The target is a bacterial protein, the transcription regulator AsnC/Lrp ligand binding domain-containing protein.

Target sequence: MATRAYILIEAAVGKAKPVAEGVANMTFPNARVVSVDAVTGPYDAIALLEGDDLDRVGTAITDGIQQVDGVQRTTTCLVVKLG

Starting antibody Fv, numbered sequentially along each chain: VH: EVQLVESGGGLVQPGGSLRLSCAASGSTIRFGYMNWVRQAPGKGLEWVGEIKNKEYSYTTHYAESVKGRFTISRDDSKNSLYLQMNSLKTEDTAVYYCARIFSLEIGDEIIKLGLEPWGQGTTVTVSS VL: DIVMTQTPLSLSVTPGQPASISCKSSQSLLGSYGFTNLNWVLQKPGQSPQRLIYEASHRFSGVPDRFSGSGSGTDFTLKISRVEAEDVGVYYCMQNVGLITFGQGTKLEIK

Backbone model:
């Protein structure tokens, strides 16, 4: 079953644009960045990731998004089906 | 992508001290909870302790067998993890591994998906 | 501490035959959002441990589909549908609901 997640990103001062651009340019086998936007509010960017499972999405977060220069914290919001 | 390499193992007498290091490369460990796990010769895996990340104030926890004698620390700017071992006993003889909790902050919770990666291990021998 | 009990502690299997390993925990491993904090780890001879299964039943990337995990609550099973020579090693169950604890290990050998 595909795993979708919104990643709420806090960036260092002045880093929102390079963080959003860095995330947008990431590629991973069996996981992808569907979109990323710089945003107003308590977060600096929000990315939507899609992958085969939580392992793939989690790897894209830990080895991808979190490695982009300027990323301070990430919070993952898993997409769920409410029944 | 993330690789962990332990160092600092060796031969030490009972009552002695050693400091182990774990150097990470490929990716930062600053978001991860880091752990030491050991394996005595011919025995199974034994958890030694953990150190949380900066957001959880680098809080540490230890197995009862090492509490008060071992101290875990980290330096995120050097991408490194340390284990200070004091008052060593013969039963501390083991291969010592560092390992990261593969975890995600999901909502307001930390969801832990096991240990990955593991280092190659460094051998500590405590003998007269 | 949560005690993890594995059976058997040793297993000798003819190549191509199935293998099954049991792990029982002293407390439920059910966590937040329905996640089950049960992992399986393999240590091949002369190597560091490597990840195998997370959340009781989910294979990590690169793990062959002949490996399957099942169970919930306190009772868990790892199955290998057809054992191959490369599967030799010691299998550990592991929990991280609180502080990490491991089972005793199950040594798998080819006979």
């Amino acid at each position: 079953m595909a795993t979708r997640a919104y990643i709420l990103i806090e960036a260092a001062v002045g880093k929102a644009k390079p963080v959003a651009e860095g995330v947008a340019n990431m590629t991973f086998p069996n996981a992808r960045v569907v979109s990323v936007d710089a945003v107003t509010g308590p977060y600096d960017a929000i990315a939507l990731l899609e992958g085969d499972d939580l392992d793939r999405v989690g790897t894209a977060i830990t080895d991808g998004i979190q490695q982009v220069d300027g990323v301070q914290r990430t919070t993952t919001c898993l997409v769920v089906k409410l029944g | 992508e993330v690789q962990l390499v332990e160092s600092g193992g060796g031969l030490v007498q009972p009552g002695g001290s050693l400091r182990l290091s774990c150097a990470a490369s490929g990716s930062t460990i600053r978001f991860g909870y880091m752990n030491w796990v050991r394996q005595a010769p011919g025995k199974g895996l034994e958890w030694v302790g953990e150190i949380k990340n900066k957001e959880y104030s680098y809080t540490t926890h230890y197995a009862e067998s090492v509490k008060g004698r071992f101290t875990i620390s980290r330096d995120d700017s050097k991408n490194s993890l340390y284990l200070q071992m004091n008052s060593l006993k013969t039963e501390d003889t083991a291969v010592y591994y560092c390992a990261r909790i593969f975890s995600l902050e999901i909502g307001d919770e930390i969801i832990k998906l096991g240990l990955e990666p593991w280092g190659q291990g460094t051998t500590v021998t405590v003998s007269s | 501490d949560i005690v993890m009990t594995q059976t058997p502690l040793s297993l000798s299997v003819t190549p191509g035959q199935p293998a099954s390993i049991s792990c029982k925990s002293s407390q439920s491993l059910l966590g937040s959002y329905g996640f089950t904090n049960l992992n399986w780890v393999l240590q091949k001879p002369g190597q560091s441990p490597q990840r195998l299964i997370y959340e009781a039943s989910h294979r990590f990337s690169g793990v062959p589909d002949r490996f399957s995990g099942s169970g919930s609550g306190t009772d868990f099973t790892l199955k290998i549908s057809r054992v191959e020579a490369e599967d030799v090693g010691v299998y550990y169950c592991m929990q991280n609901v609180g502080l990490i604890t491991f089972g005793q290990g199950t040594k798998l050998e080819i006979k």

None of these binders has been made or assayed, and every structure and binding effect described is a computed prediction.

The first variant, VH L113V/VL Y54F, is predicted to destabilize the complex severely, so the starting design remains the incumbent, the best design so far. There, VH Leu113 rests against target Leu54, while VL Tyr54 lies against target Asp55 and hydrogen-bonds to its backbone. The replacements shorten one side chain and strip the hydroxyl from the other. Either loss could matter, but the variant cannot be placed reliably on the target, so its contacts are unknown.

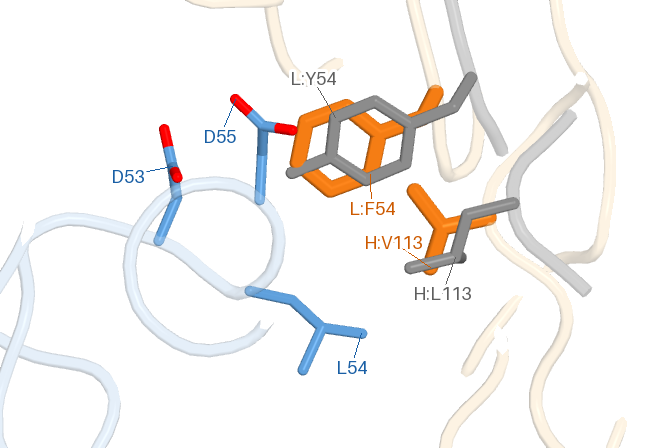
VL Y54F and VH L113V beside target Asp53, Leu54 and Asp55, with old side chains in gray, new ones in orange and target residues in blue. These views use one predicted model apiece and draw its polar contacts as dashes; some don't hold up in repeat predictions, and the text doesn't count them.

With VH E55D/VL F60Y, predicted binding is essentially unchanged, and the incumbent stays. VH Glu55 in CDR-H2 forms a salt bridge with target Arg73, which the shorter aspartate scarcely reaches. In CDR-L2, VL Phe60 lies against target Asp55, whereas tyrosine only grazes it. Neither original contact appears indispensable.

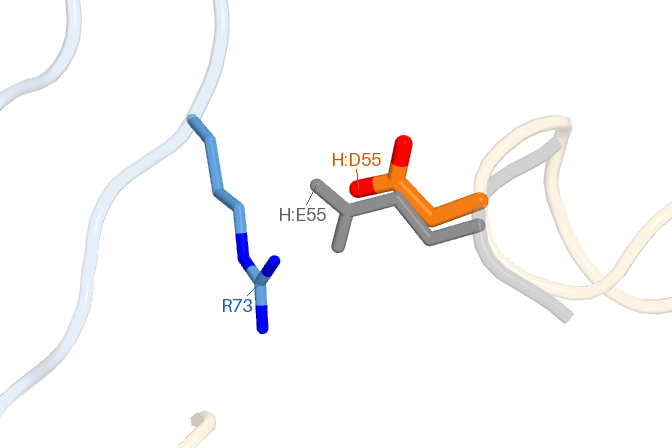
VH E55D with target Arg73.

VH S27L/L113M is predicted to be tolerated, without gain, and is not kept. In CDR-H1, leucine makes lighter contact with target Gln67 than VH Ser27 does. In CDR-H3, methionine preserves the packing against target Leu54, as suits another long, nonpolar side chain. Elsewhere, VH Arg30 shifts its hydrogen bond from the backbone of target Val71 to that of Gln72, and VL Ser61 loses its bond to target Arg56.

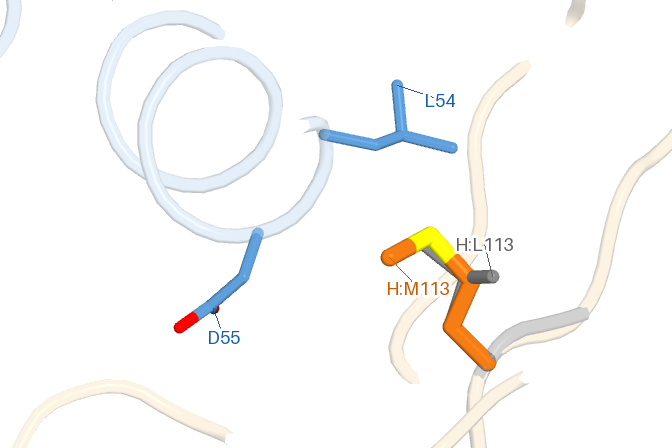
VH L113M near target Leu54 and Asp55.

The single replacement VH L104F ranks about level with the incumbent and does not displace it. VH Leu104 in CDR-H3 covers Leu54, Gly58 and Ile61 on a target helix. Phenylalanine keeps these contacts and extends to Thr76 on a target strand. The patch evidently has room for a larger hydrophobic group, but the extra reach brings no predicted benefit.

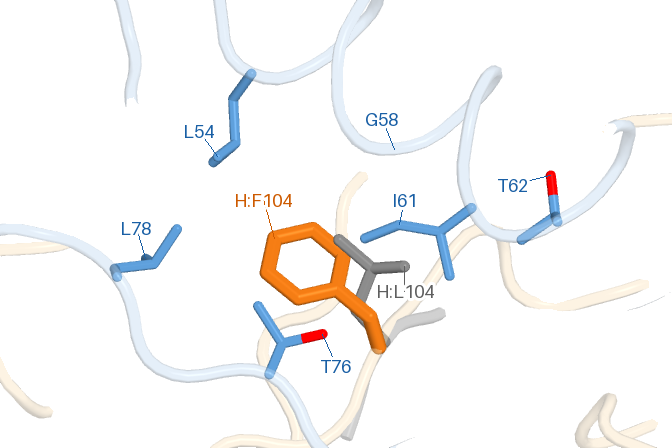
VH L104F among target Leu54, Gly58, Ile61, Thr62, Thr76 and Leu78.

VH E55A leaves predicted binding much the same, and the starting design is retained. Alanine gives up both the salt bridge and the packing with target Arg73 and finds no other partner. Together with the aspartate variant, this suggests that the ion pair contributes little overall, perhaps because its attraction only just repays the cost of drawing charged groups away from water.

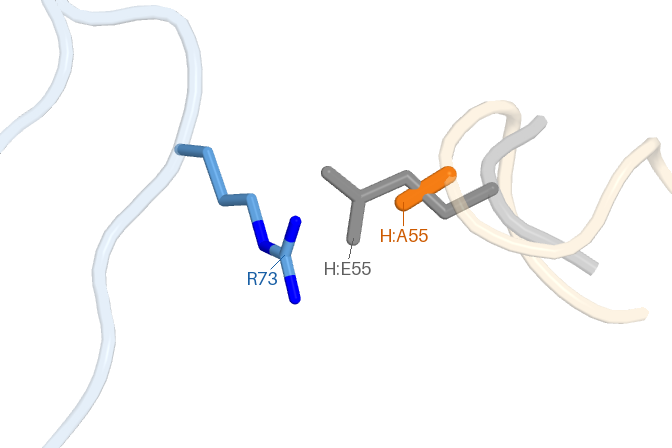
VH E55A with target Arg73.

VH T28N is predicted to stabilize the complex and becomes the incumbent. Threonine and asparagine at this CDR-H1 position both hydrogen-bond to target Gln67 through their main chain. The difference appears next door, where VH Ser27 gains a hydrogen bond to target Asp63. Exchanging a β-branched residue for one with more backbone freedom may let the loop settle better against the target's helical surface.

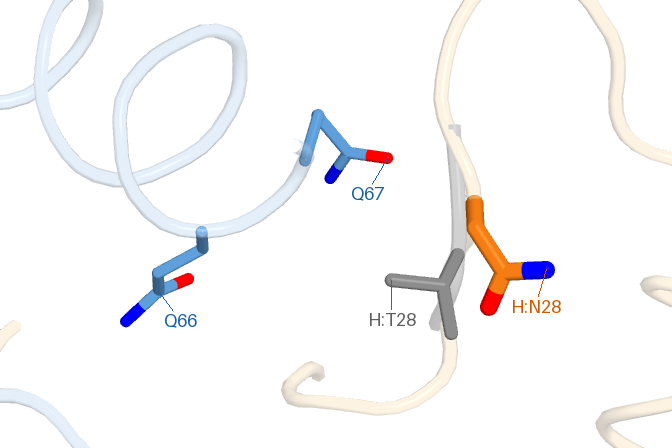
VH T28N beside target Gln66 and Gln67.

Built on this incumbent, VL V97Y ranks worse and is set aside. Neither valine nor tyrosine at this CDR-L3 position makes lasting contact with the target, so local contacts do not explain the result. On the other chain, VH Ser27 loses its bond to target Asp63, while VH Asn28 gains a side-chain bond to target Gln67.

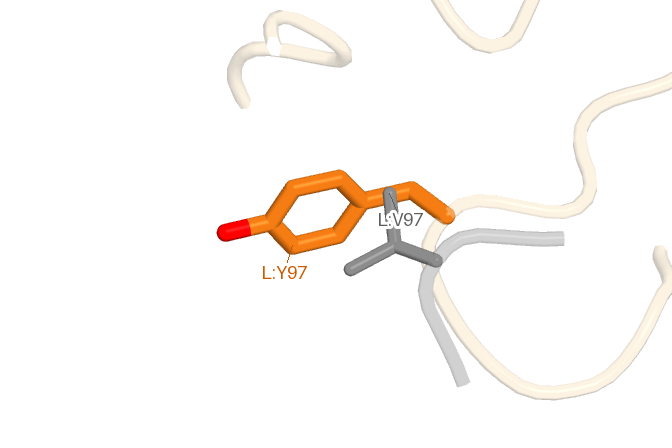
VL V97Y, with no target residue near enough to draw.

The variant VH S27I/VL F35Y is a far poorer predicted binder. VH Ser27 hydrogen-bonds to target Asp63 and Gln67, whereas isoleucine, lacking a hydroxyl, merely leans on Asp63. In CDR-L1, VL Phe35 meets target Leu54, a contact that tyrosine fails to maintain. A polar interaction and a hydrophobic one disappear together, and their shares in the decline cannot be separated.

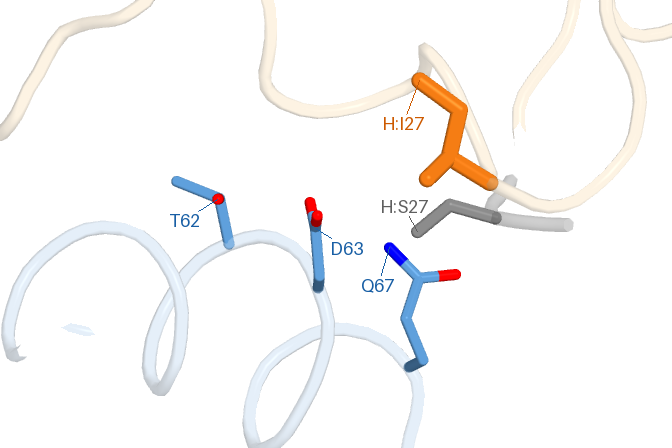
VH S27I near target Thr62, Asp63 and Gln67.

Predicted binding is reduced by VH R30I. In the incumbent, VH Arg30 reaches from CDR-H1 to hydrogen-bond with the backbone of target Gln66 and Val71. Isoleucine is shorter, has no side-chain donor and makes no persistent contact, which suggests that these backbone carbonyls call for a long hydrogen-bond donor. The bond from VH Ser27 to target Asp63 again gives way to one from VH Asn28 to target Gln67.

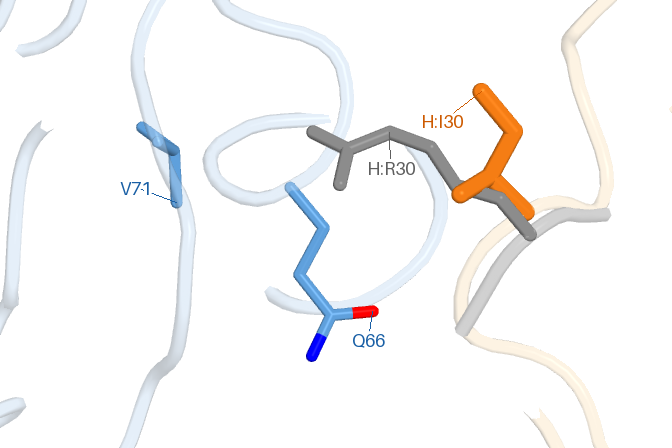
VH R30I with target Gln66 and Val71.

VH S27F/G32N is predicted to be tolerated, though the incumbent keeps its place. Phenylalanine trades the serine's hydrogen bonds for glancing contact with target Thr62, Asp63 and Gln67, and VH position 32 has no steady partner as either glycine or asparagine. VH Asn28 now bonds to the backbone of target Gln66 in place of Gln67, and VH Phe102 parts from target Asp55. The hydrogen bonds of VH Ser27 therefore seem dispensable, at least in this combination.

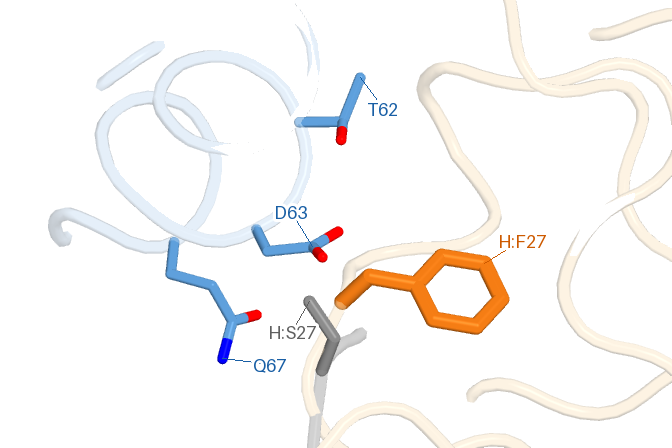
VH S27F near target Thr62, Asp63 and Gln67.

VH F102Y/L104V, within CDR-H3, is predicted to be highly damaging. Tyrosine retains the phenylalanine's packing across target Asp55, Gly58, Thr59 and Thr62, and adds hydrogen bonds to Asp55 and Thr59. Valine, however, leaves the leucine's patch of target Leu54, Gly58 and Ile61 and contacts Thr76 instead. VL Phe35 also loses target Leu54, VH Glu105 loses its salt bridge to target Arg73, and the exchange of bonds between VH Ser27 and Asn28 recurs. Uncovering the hydrophobic patch plausibly costs more than the new hydrogen bonds return, although neither replacement is examined alone.

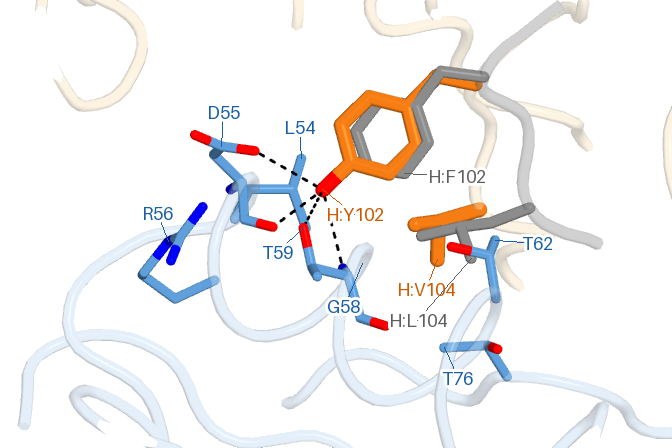
VH F102Y/L104V among target Leu54, Asp55, Arg56, Gly58, Thr59, Thr62 and Thr76.

VH S103N ranks worse than the incumbent. This CDR-H3 serine only brushes target Thr62, and asparagine makes no lasting contact, while VH Ser27 and Asn28 show the same exchange as before. So small a local change explains little, though a compact side chain may suit the shape of the loop.

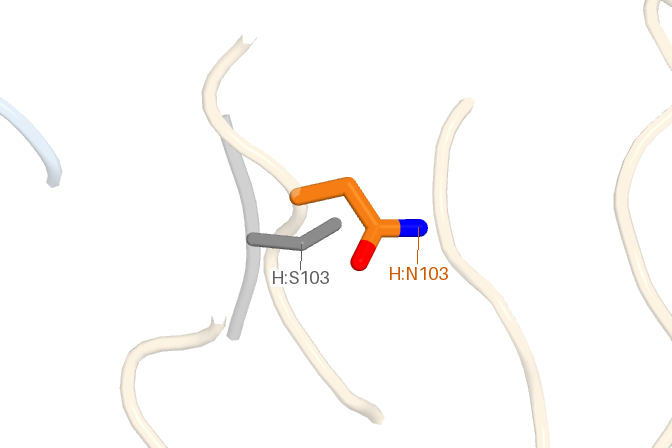
VH S103N, with no target residue within drawing distance.

The replacement VH G107T is predicted to destabilize the complex. VH Gly107 links CDR-H3 to a target strand through a main-chain hydrogen bond with Thr76. Threonine loses that bond and only skims target Thr75, possibly because a branched residue cannot adopt the conformation open to glycine. The salt bridge from VH Glu55 to target Arg73 also disappears, and the CDR-H1 exchange is seen again.

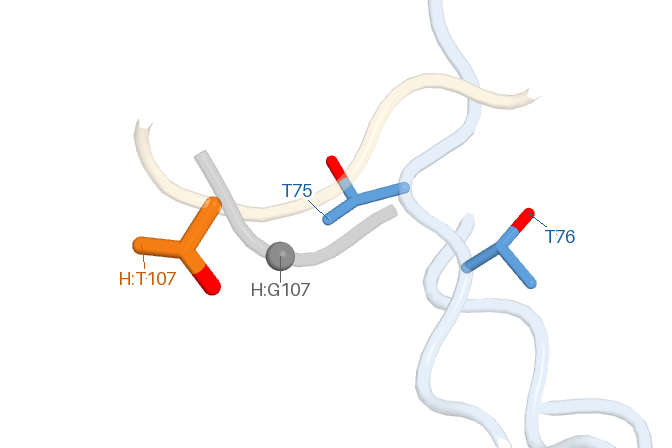
VH G107T beside target Thr75 and Thr76.

With VH G32S/E105Q, predicted binding is greatly improved, and both replacements join T28N in the new incumbent. VH Ser32 makes faint contact with target Thr62, where glycine has none. VH Gln105 keeps the glutamate's main-chain hydrogen bond with target Thr76 but gives up its salt bridge to target Arg73. In addition, VH Phe102 loses target Thr62, and VH Gly107 loses its bond to target Thr76. These contacts do not account for so large a gain. One possibility is that a neutral amide is easier to remove from water than a carboxylate, but this variant alone cannot apportion the credit.

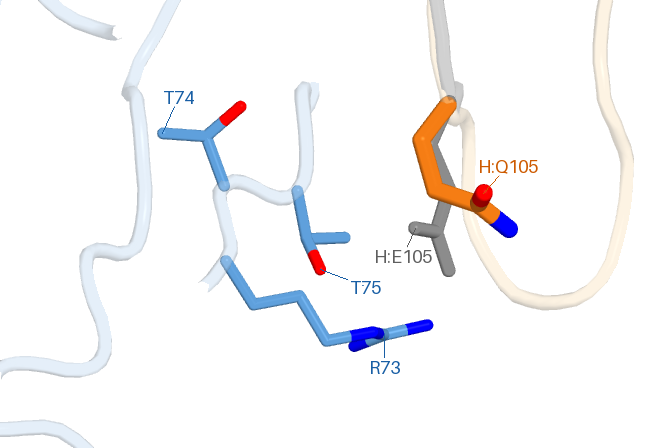
VH E105Q with target Arg73, Thr74 and Thr75.

VL F35I gives a poorer predicted binder. The ring of VL Phe35 spans target Leu54 and Leu78, joining helix and strand, while isoleucine holds on to neither. Hydrophobic character alone appears insufficient here. Since tyrosine also loses contact in the earlier paired variant, the site may favor both the reach of a ring and a nonpolar tip.

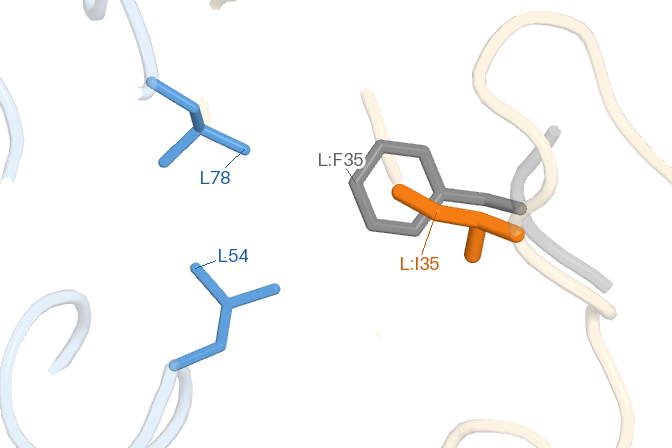
VL F35I near target Leu54 and Leu78.

VH F102L is predicted to be advantageous and is carried forward. Phenylalanine lies across target Asp55, Gly58 and Thr59, whereas leucine retains only Asp55. VL Tyr54 meanwhile gains hydrogen bonds to the backbone of target Leu54 and the side chain of target Asp55. The smaller residue may allow this part of the helix to sit more favorably against VL. The gain comes even though VH Phe31 loses target Val71 and VL Phe35 loses target Leu54 and Leu78.

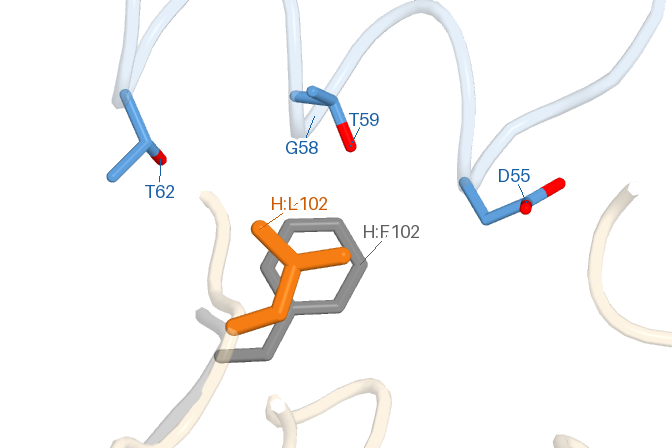
VH F102L among target Asp55, Gly58, Thr59 and Thr62.

VH Q105E, which restores the original glutamate, reduces predicted binding, so glutamine stays. Both residues make the main-chain bond with target Thr76, and the salt bridge to target Arg73 does not return. Target Asp55 loses its packing with VH Leu102 and its side-chain bond to VL Tyr54, and VH Val2 leaves target Asp63. New packing by VH Phe31, Leu102 and Leu104 apparently fails to compensate. This variant isolates a preference for the neutral amide in the present background, while leaving the contribution of VH Ser32 unresolved.

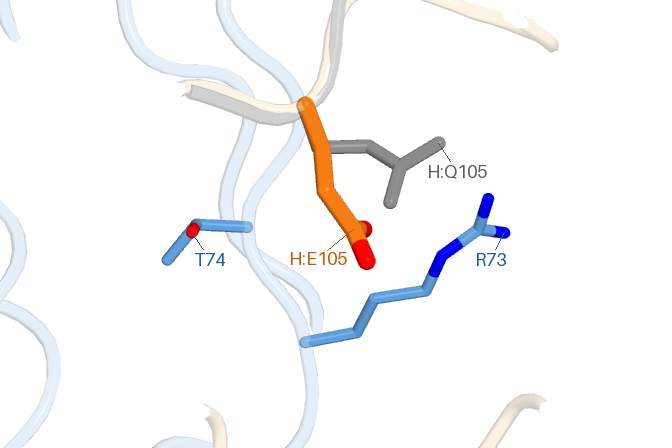
VH Q105E with target Arg73 and Thr74.

The best design overall is VH T28N/G32S/F102L/E105Q, with VL unaltered. It ranks far better than the start, and its interface is modelled with confidence.

Its sequence: VH: EVQLVESGGGLVQPGGSLRLSCAASGSNIRFSYMNWVRQAPGKGLEWVGEIKNKEYSYTTHYAESVKGRFTISRDDSKNSLYLQMNSLKTEDTAVYYCARILSLQIGDEIIKLGLEPWGQGTTVTVSS VL: DIVMTQTPLSLSVTPGQPASISCKSSQSLLGSYGFTNLNWVLQKPGQSPQRLIYEASHRFSGVPDRFSGSGSGTDFTLKISRVEAEDVGVYYCMQNVGLITFGQGTKLEIK

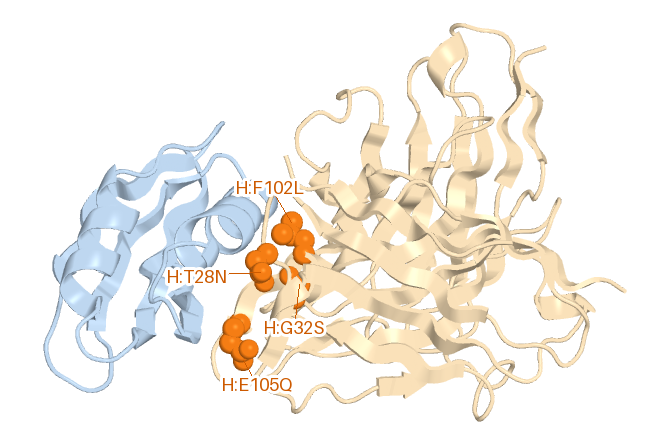
The whole final complex, with the target in pale blue, the binder in pale orange and side chains that differ from the start as orange spheres.

The predictions favor a binder that covers the target's hydrophobic Leu54 and Leu78 and surrounds them with hydrogen bonds. VH Leu104, Ile106 and Leu113 supply the cover, with phenylalanine tolerated at 104 and methionine at 113. Target Asp55 is enclosed by VH Leu102, which is preferred to phenylalanine, and by VL Tyr54, Phe60 and Ser61, with the tyrosine and serine providing hydrogen bonds. Beside target Thr76, the preference is for main-chain pairing by a neutral glutamine at VH 105.

On the polar side of the site, the models favor asparagine at VH 28 beside target Gln67 and a long donor, arginine, at VH 30 for the backbone of target Val71. VH Phe31 lies against target Gln66 and Gln72, and VH Arg100 pairs with target Asp63, although neither is varied. Salt bridges to target Arg73 appear to offer little. The predictions argue against enlarging VH Ser103, VH Gly107 or VL Val97, against replacing VL Phe35 with isoleucine, and against a negative charge at VH 105. Shortening VH Leu104 or Leu113 to valine and removing the hydroxyl of VL Tyr54 also look unfavorable, though that evidence comes only from paired replacements.